# Antibody Fv variants against an Enterococcus bacterial Ig domain-containing protein

Target sequence: MKYKRNIKMKEYTLGKDTHVSGELLGDIKTIRLEVDGELKRGSTLEFTDKTAFNYYAIDKIKNKHSKVYMVAFDDNDQYVLKRRVKIK

Starting Fv, numbered sequentially along each chain: VH: EVKLVESGGGLVQPGGSLTLSCATSGFDFDERSMYWVRQTPEKRLEWVAYISSDGDLKYYSDAVKGRFTISRDNAKNTLFLQMSRLKSEDTAVYYCARKEGTPLQYWGQGTSVTVSS VL: DVVMTQTPLSLPVSLGDQASISCRSSQSQDEDDEPSSVHWYLQKPGQSPKLLIYKTHKRASGVPDRFSGSGSGTDFTLKISRVEAEDLGVYFCSQESKFPRYTFGGGTKLEIK

The predicted pose of the binder on its target:
Amino acid sequence: MKYKRNIKMKEYTLGKDTHVSGELLGDIKTIRLEVDGELKRGSTLEFTDKTAFNYYAIDKIKNKHSKVYMVAFDDNDQYVLKRRVKIK
Amino acid sequence: EVKLVESGGGLVQPGGSLTLSCATSGFDFDERSMYWVRQTPEKRLEWVAYISSDGDLKYYSDAVKGRFTISRDNAKNTLFLQMSRLKSEDTAVYYCARKEGTPLQYWGQGTSVTVSS
Amino acid sequence: DVVMTQTPLSLPVSLGDQASISCRSSQSQDEDDEPSSVHWYLQKPGQSPKLLIYKTHKRASGVPDRFSGSGSGTDFTLKISRVEAEDLGVYFCSQESKFPRYTFGGGTKLEIK
């Protein structure tokens, strides 16, 4: 079964979590964190229709007021979508 | 203070090659994505290329794709644009730029490239 | 590509006049819960562009409050309430809704009548 492309994420707790965690739906090959408009290092996972991810973020998310997104790219390095990371 | 200084421009014949450099200081270059933007003699501003902070993600405008290569040396805080098969339409002032948030906040003074027979 | 159509191309004014510059995008610039990523630059002769307004209405550091920006959807406006001599130059709008592409309007030359 094909899933429509999406990113589902747990909330990120500043000071407690080290990773942004969640699930990728559809044919997403690479994710990158975007922090206050700056795109960070990529993480490439082996994907099927549905893949769990655990993105190391503690060195990138420094305060709770930052605008943080998880950004998804396809297998041609083309932008697919982004989702806001909720930070508490 | 953020500084971006382009160099390497000049006069070149059609079909020729040229490599531009952008020396940077005043910020953590290896944490920032970088851009090339050019301004034509008609004063139109055109995005040329993008490179991610780690250098692994590169995008080009359709006008230059396949002819230009963006690269960076994070150890030397330097951005590059290798230009080949130059056309008269590539005549422009070339700026390196860095965004802050979403807009391109920091621009160099530019380096001039003239492609003429 | 998203096309930014900027009008007028030339805007002759007297010092102290109000000035208004329009930028229209070929696609909506609306964002969820955020101002549009439409930005304005001023380029003075012999200089690189300098950011004036970002995210539709936010003034960059050191920009006087006589500059204001507004708009949504496809229509965006830069206003100068009282033009001063240091405001003369070429104004550009820009957008980046299709990462990482910036596209720019064609420019508006603000000049003395």
């Amino acid at each position: 079964m094909k899933y429509k492309r999406n990113i589902k994420m747990k909330e990120y707790t500043l000071g407690k979590d080290t990773h942004v965690s969640g699930e990728l739906l559809g044919d997403i090959k690479t994710i990158r964190l975007e922090v206050d408009g700056e795109l960070k290092r990529g993480s490439t996972l082996e994907f099927t229709d549905k893949t769990a991810f655990n993105y190391y973020a503690i060195d990138k998310i420094k305060n709770k007021h930052s605008k943080v997104y998880m950004v998804a790219f396809d297998d041609n390095d083309q932008y697919v979508l982004k989702r806001r990371v909720k930070i508490k | 203070e953020v500084k971006l200084v382009e160099s390497g421009g000049g006069l070149v014949q059609p079909g020729g090659s040229l490599t531009l450099s952008c020396a940077t200081s005043g910020f953590d270059f290896d944490e920032r994505s970088m851009y090339w933007v050019r301004q034509t003699p008609e004063k139109r501003l055109e995005w040329v290329a993008y490179i991610s902070s780690d250098g692994d993600l590169k995008y080009y405008s359709d006008a230059v794709k396949g002819r230009f290569t963006i690269s960076r040396d994070n150890a030397k805080n330097t951005l590059f644009l290798q230009m080949s098969r130059l056309k008269s339409e590539d005549t422009a002032v070339y700026y390196c730029a860095r965004k802050e948030g979403t807009p391109l906040q920091y621009w160099g003074q530019g380096t001039s490239v003239t492609v003429s027979s | 590509d998203v096309v930014m159509t900027q009008t007028p191309l030339s805007l002759p004014v007297s010092l102290g006049d109000q000035a208004s510059i329009s930028c229209r995008s070929s696609q909506s610039q609306d964002e969820d819960d955020e101002p549009s990523s439409v930005h304005w630059y001023l380029q003075k002769p012999g200089q690189s562009p300098k950011l004036l307004i970002y995210k539709t209405h936010k003034r960059a550091s050191g920009v006087p409050d006589r500059f204001s920006g507004s708009g949504s959807g496809t229509d965006f406006t830069l206003k100068i309430s009282r033009v001063e001599a240091e405001d003369l130059g070429v104004y550009f709008c820009s957008q980046e809704s299709k990462f990482p592409r910036y596209t720019f309007g064609g420019g508006t030359k603000l000049e003395i009548k």

All structures and outcomes here are model predictions, and none has been checked by experiment.

## CDR-H2

Variant 1, VH S53L + VH L57F, ranks worse than the starting design. VH S53 only grazes target E38 and L39, while VH L57 rests against target F73 and D77. With both side chains enlarged, the model cannot place the Fv reliably. Crowding is a plausible cause, though either substitution could be responsible.

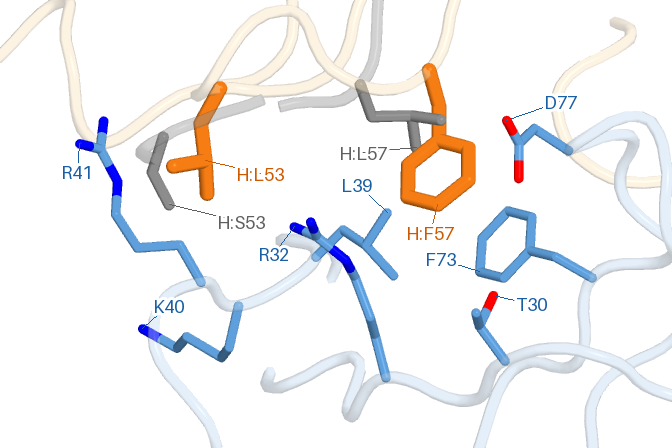
VH S53L + VH L57F near target R32, L39, F73 and D77, with old side chains in gray, new ones in orange and target residues in blue. Each close-up shows one of several predicted models, with close polar atoms joined by dashes; the discussion ignores those that don't recur across predictions.

For variant 2, VH D54Y + VH Y59S, predicted affinity is lower. VH D54 forms a salt bridge with target R32, and VH Y59 hydrogen-bonds to the backbone of target D77. Tyrosine lacks the charge for the first interaction, and serine probably lacks the reach for the second. No dependable binding mode emerges, and the starting design remains the incumbent.

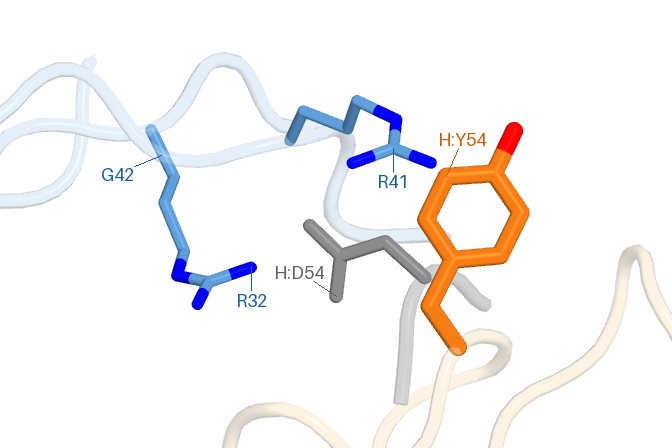
VH D54Y beside target R32, R41 and G42.

## The light-chain loops and CDR-H3

Variant 3, VL D32E + VL P100W, is strongly favored by the calculation. Neither original residue has a lasting contact with the target, nor does the new VL E32, but VL W100 lies against target Y79. Other contacts appear around it: VL K98 also meets Y79, VH Y59 hydrogen-bonds to that tyrosine's backbone, and VL F99 reaches target F73.

The broad tryptophan ring suits an aromatic partner and may settle the surrounding loops, although the pairing leaves its share of the gain uncertain. Both substitutions carry forward in the new incumbent.

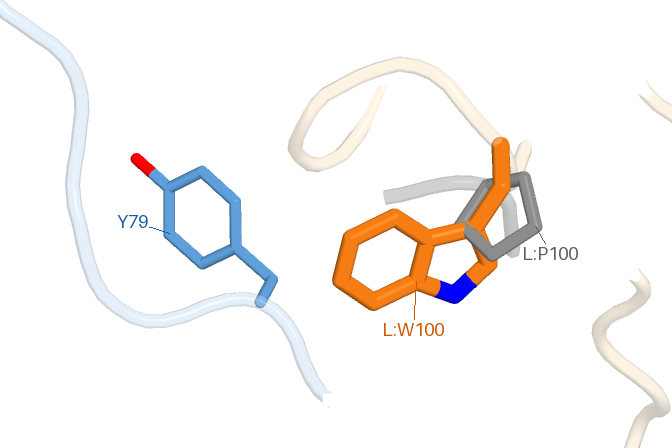
VL P100W beside target Y79.

Predicted affinity falls sharply with variant 4, VH R32L + VH D54N + VH D56P + VH G101D. In the incumbent, VH D54 pairs with target R32 and leans on target R41. The others are marginal: VH R32 brushes target E38, VH D56 target R32 and D77, and VH G101 target D36 and G37.

The variant's placement is unresolved. Losing the salt bridge, constraining CDR-H2 with proline and putting an acid near target D36 could each contribute.

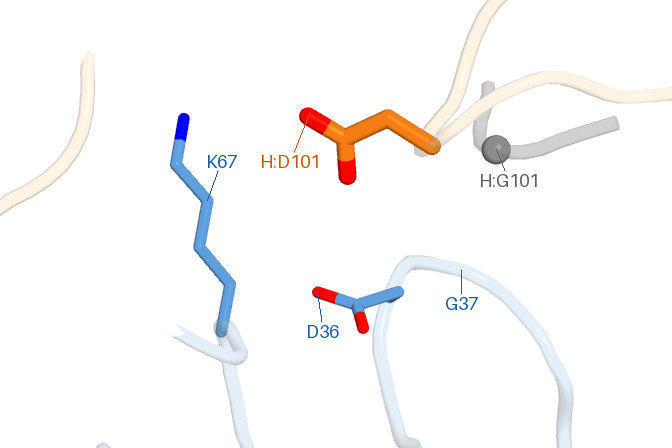
VH G101D near target D36, G37 and K67.

Variant 5, VH S33K + VH Y59L, ranks far worse. VH S33 hydrogen-bonds to target E38 through both backbone and side chain, and VH Y59 bonds to the backbones of target D77 and Y79. Lysine complements glutamate in charge but may be too long for this close approach, and leucine has no hydroxyl to offer. The model finds no convincing complex.

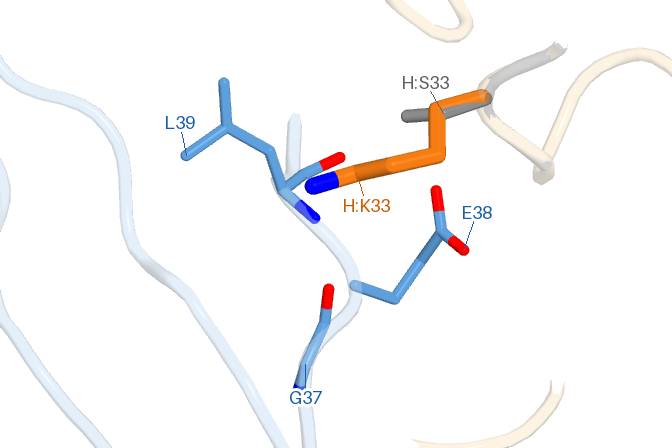
VH S33K near target G37, E38 and L39, with the variant laid onto the earlier design's pose.

With variant 6, VH Q105E + VL Q29E, predicted affinity rises. Neither position touches the target consistently, before or after. The change shows up elsewhere in CDR-L1, where VL E31 gains close contact and a salt bridge with target K82, and VL E32 settles against target R83.

Added negative charge may help draw this acidic loop toward the target's basic strand, but the effect is indirect and cannot be assigned to either substitution. This variant becomes the incumbent.

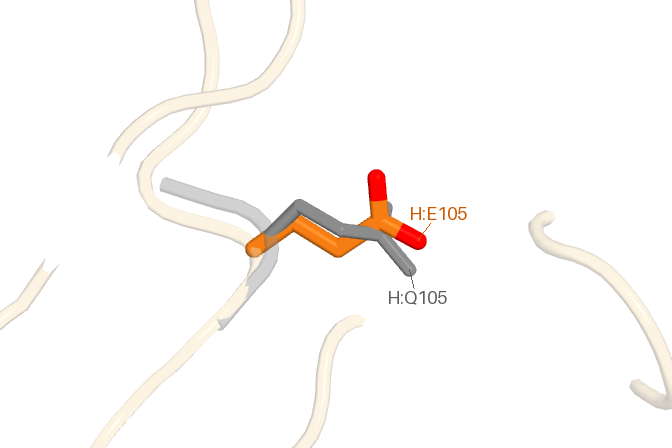
VH Q105E, with no target residue close enough to be drawn.

## The rim of the heavy-chain interface

Variant 7, VH Y50D + VH S52D + VH D56E + VH G101N, underperforms badly in silico. All the original contacts are faint: VH Y50 with target L39, VH S52 with target R32, VH D56 with target R32 and D77, and VH G101 with target D36 and G37.

Such light contacts do little to explain why the predicted pose becomes unreliable. Clustering acids in CDR-H2, or giving up a flexible glycine in CDR-H3, may disturb the shape of the loops.

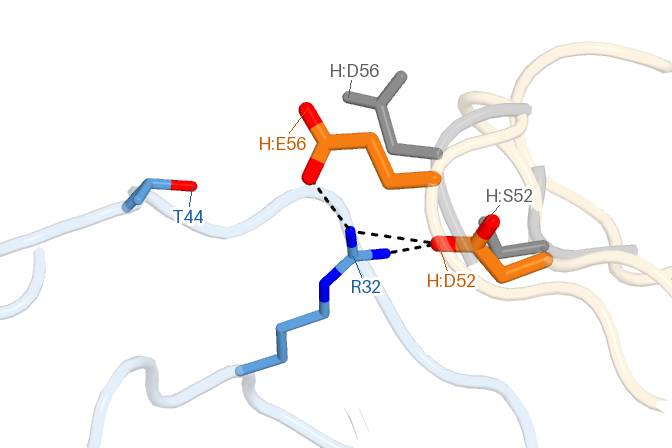
VH S52D + VH D56E near target R32 and T44.

## Charged positions on both chains

Variant 8, VH K99R + VL E32K, is strongly disfavored by the calculation. VH R99 keeps the lysine's hydrogen bond to the backbone of target G37 and adds close contact there. VL E32, which in the incumbent lies against target Y69 and R83 and forms a salt bridge with R83, loses its hold on becoming lysine. The bridge from VL E31 to target K82 also disappears.

The charge reversal is the likelier cause, since it presents a cation to a cationic surface.

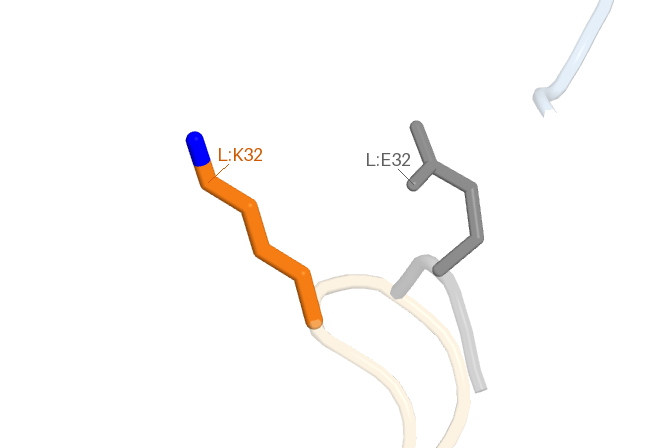
VL E32K, with the old binder laid onto the new pose and no target residue near enough to show.

Predicted affinity is much lower for variant 9, VH R32K + VH L57K + VL E32G + VL E34F. In the incumbent, VH R32 has a salt bridge to target E38, and VH L57 sits against target F73 and D77. VL E32 pairs with target R83, while VL E34 pairs with target K67 and hydrogen-bonds to target Y69.

The variant removes those CDR-L1 charges and puts a charged side chain beside a phenylalanine ring. Its pose is too uncertain to separate these effects.

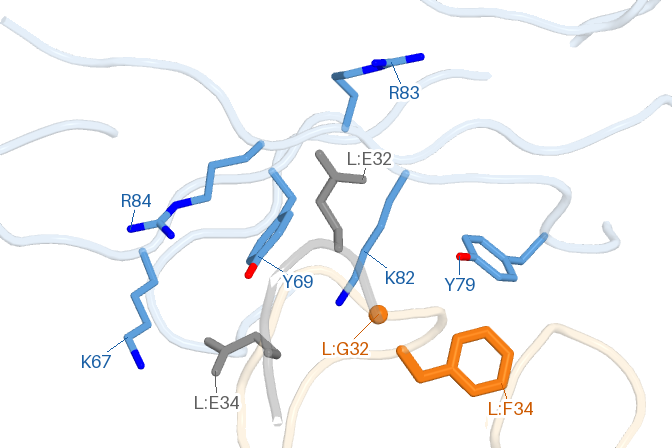
VL E32G + VL E34F among target K67, Y69, K82, R83 and R84.

Variant 10, VH R32Y + VH E105A + VL W100P + VL R101Q, also ranks far below the incumbent. Tyrosine cannot reproduce the salt bridge from VH R32 to target E38, and proline removes the ring that meets target Y79. VH E105 and VL R101 have no regular target partners. With no credible docking for the variant, the first pair of losses is only a probable explanation.

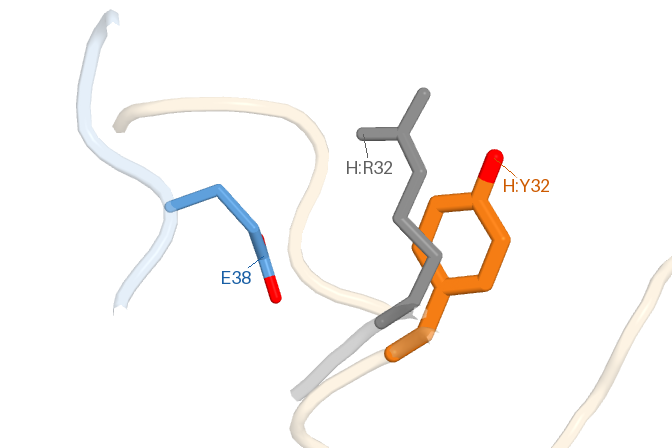
VH R32Y beside target E38.

## Polar side chains in CDR-H2 and CDR-L1

Variant 11, VH Y50L + VH S52N + VH D54N + VH G101S, brings a large fall in predicted affinity. VH N54 still touches target R41 but loses the salt bridge to target R32, which VH D56 takes over. VH L50 no longer grazes target L39, and VH N52 and VH S101 make only glancing contacts.

The light chain changes too. VL F99 leaves target L39 and F73 for Y79, VL W100 gains a hydrogen bond to target E34, and VL E32 loses its bridge to target R83. The interface appears to shift, and the replacement contacts seem not to compensate.

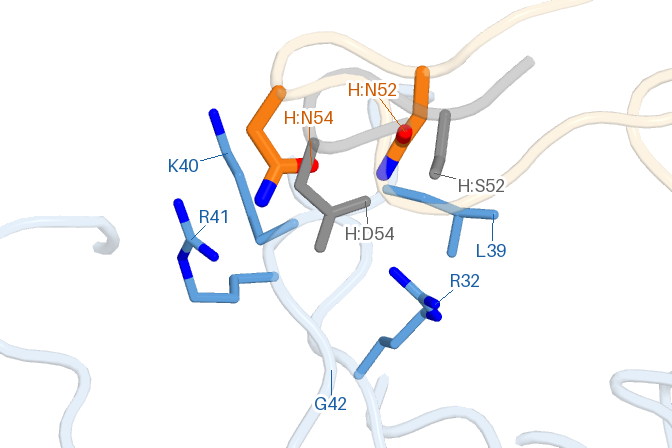
VH S52N + VH D54N near target R32, L39, K40 and R41.

Variant 12, VL E31D + VL E32D + VL S37E + VL W100P, underperforms by a wide margin in silico. The aspartates lose the glutamates' contacts, including the bridges to target K82 and R83, and VL E37, like the serine before it, finds no partner. VL P100 and VL K98 are both out of contact with target Y79. New contacts from VL F99 to target Y79 and from VH R32 to target E38 do not rescue the ranking.

CDR-L1 is now more negative, so net charge alone appears insufficient. Side-chain reach and the tryptophan may both matter.

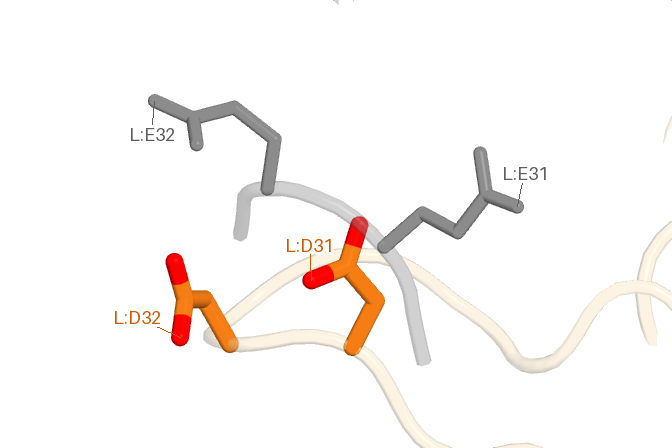
VL E31D + VL E32D, with the old binder laid onto the new pose and no target residue within drawing range.

Variant 13, VL E32N + VL E34D, ranks worse. VL D34 preserves both the salt bridge to target K67 and the hydrogen bond to target Y69. VL N32 trades its contacts with target Y69 and R83 for a hydrogen bond to the backbone of target K82. The loss therefore probably lies at VL 32, where a neutral amide replaces an ion pair.

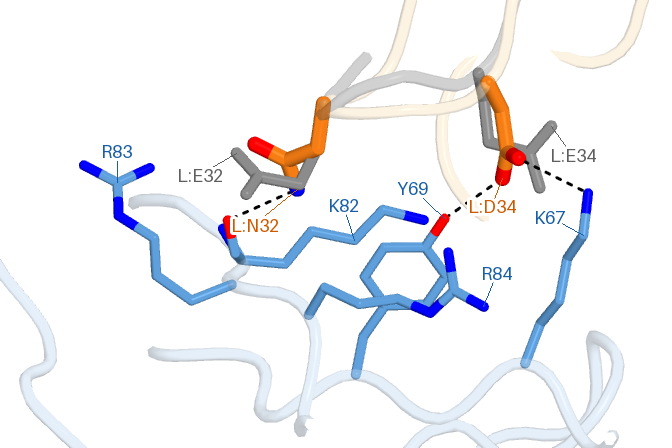
VL E32N + VL E34D among target K67, Y69, K82, R83 and R84.

Variant 14, VL E31D + VL K58N + VL S97Q + VL K98R, ranks better. VL D31 keeps the salt bridge to target K82 with less close packing, and VL R98 lies against target Y79 as the lysine did. VL 58 and VL 97 stay clear of the target. VL D33 gains a salt bridge to target R84, while VL E32 loses its packing against target R83 but keeps the ion pair. VH R32 loses its bridge to target E38.

The fuller pairing of CDR-L1 with the basic strand may explain the gain, though no substitution is isolated. Aspartate is evidently acceptable at VL 31 in this setting. The variant becomes the incumbent.

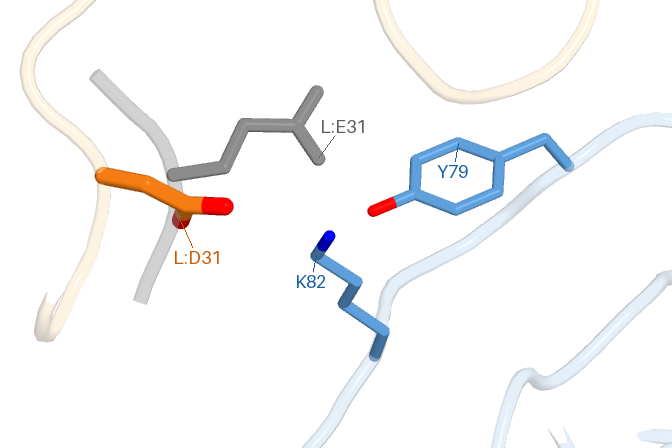
VL E31D near target K82 and Y79.

## Contacts around target E38, Y69 and R84

Predicted affinity drops steeply for variant 15, VH Y59T + VL D33A. VL D33 hydrogen-bonds to target Y69 as well as pairing with target R84, and alanine can do neither. Threonine retains a hydroxyl but is probably too short to reach the backbones of target D77 and Y79 as VH Y59 does. The model no longer settles on a binding mode.

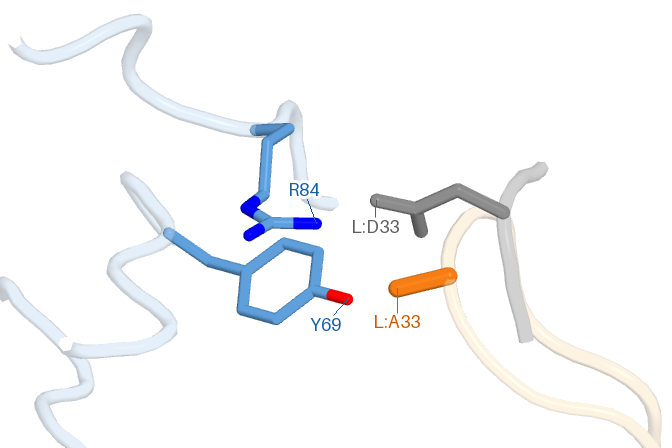
VL D33A beside target Y69 and R84.

The calculation heavily disfavors variant 16, VH R32W + VH D56H + VH Y59S + VL D33L. VH R32 and VH D56 only skim the target in the incumbent, whereas VH Y59 and VL D33 make the polar bonds just described. Leucine resembles aspartate in shape but cannot pair with target R84. The complex is again poorly defined, and the new rings at VH 32 and VH 56 cannot be judged separately.

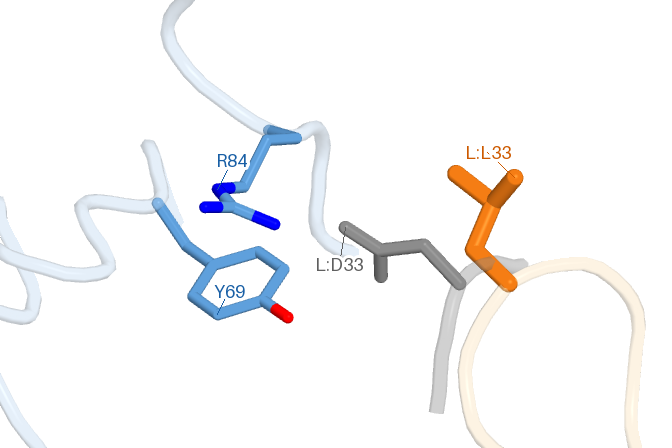
VL D33L near target Y69 and R84, with the variant laid onto the earlier design's pose.

Variant 17, VH S33Y + VL E32Y, has far lower predicted affinity. A bulky ring replaces the small serine that bonds to target E38, and another replaces the glutamate paired with target R83. No trustworthy pose results. Crowding at the first site and lost charge at the second are both reasonable explanations.

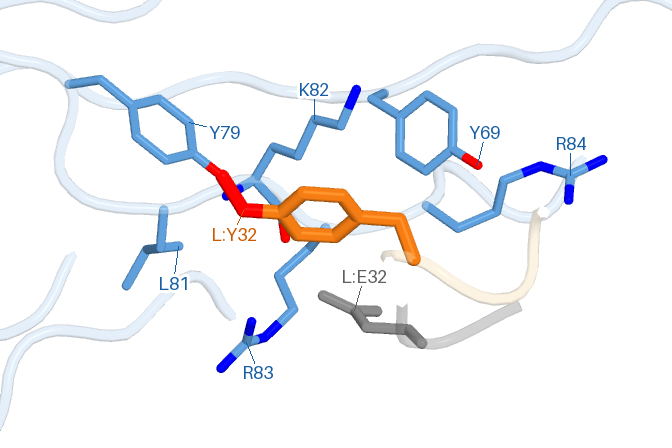
VL E32Y near target Y69, Y79, K82, R83 and R84.

Variant 18, VH R32Y + VL E32N + VL D33G + VL W100P, ranks much worse. VH R32 gives up only a faint contact with target E38, but the light chain loses the acids that pair with target R83 and R84, along with the tryptophan against target Y79. The model cannot position this Fv with confidence, plausibly because both light-chain loops lose contacts at once.

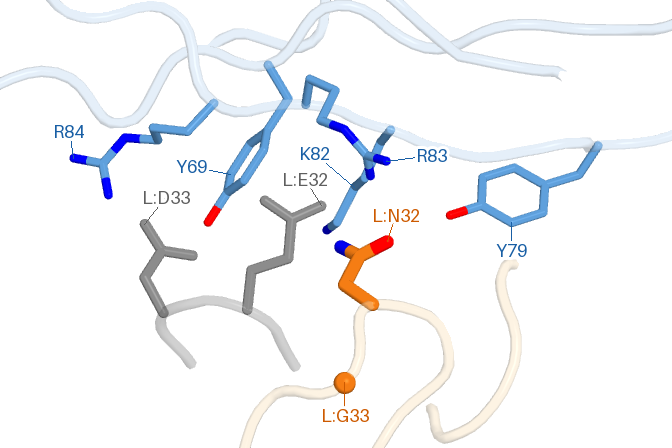
VL E32N + VL D33G near target Y69, K82, R83 and R84, with the variant laid onto the earlier design's pose.

## What the target wants from a binder

Variant 14 is the best design overall, ranking far above the start with a confidently predicted interface. It carries VH Q105E + VL Q29E + VL E31D + VL D32E + VL K58N + VL S97Q + VL K98R + VL P100W.

Final sequence: VH: EVKLVESGGGLVQPGGSLTLSCATSGFDFDERSMYWVRQTPEKRLEWVAYISSDGDLKYYSDAVKGRFTISRDNAKNTLFLQMSRLKSEDTAVYYCARKEGTPLEYWGQGTSVTVSS VL: DVVMTQTPLSLPVSLGDQASISCRSSQSEDDEDEPSSVHWYLQKPGQSPKLLIYKTHNRASGVPDRFSGSGSGTDFTLKISRVEAEDLGVYFCSQEQRFWRYTFGGGTKLEIK

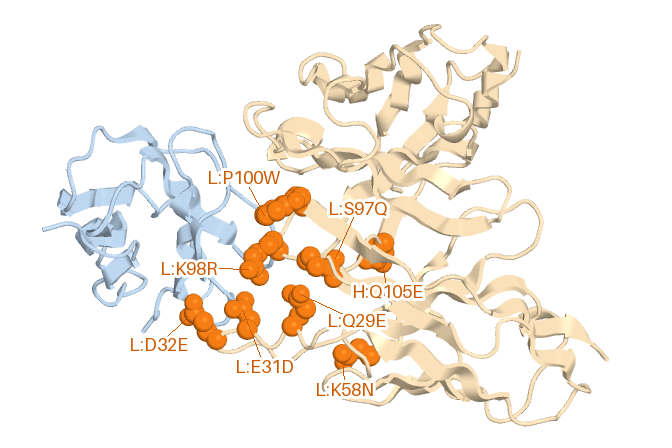
The whole final complex, with the target in pale blue, the binder in pale orange and side chains that differ from the start as orange spheres.

The predictions favor an acidic CDR-L1 facing the target's basic residues: VL D31 with K82, VL E32 with R83, VL D33 with R84 and VL E34 with K67. Either acid can make the bridge at VL 31 and VL 34, while glutamate appears preferable at VL 32.

They also favor large side chains in CDR-L3, with VL W100 and an arginine or lysine at VL 98 against target Y79, and VL F99 against target L39 and F73.

On the heavy chain, the favored pattern is a small hydrogen-bonding VH S33 at target E38, an acidic VH D54 at target R32, an aliphatic VH L57 at target F73, and a long VH Y59 reaching the backbones of target D77 and Y79. A basic residue at VH 99 bonds to the backbone of target G37.

The calculations argue against neutralizing or reversing the CDR-L1 acids, restoring proline at VL 100, enlarging VH S33, replacing VH Y59 or removing the charge at VH 54. Because every variant combines substitutions, these preferences are inferences from recurring patterns and modelled contacts.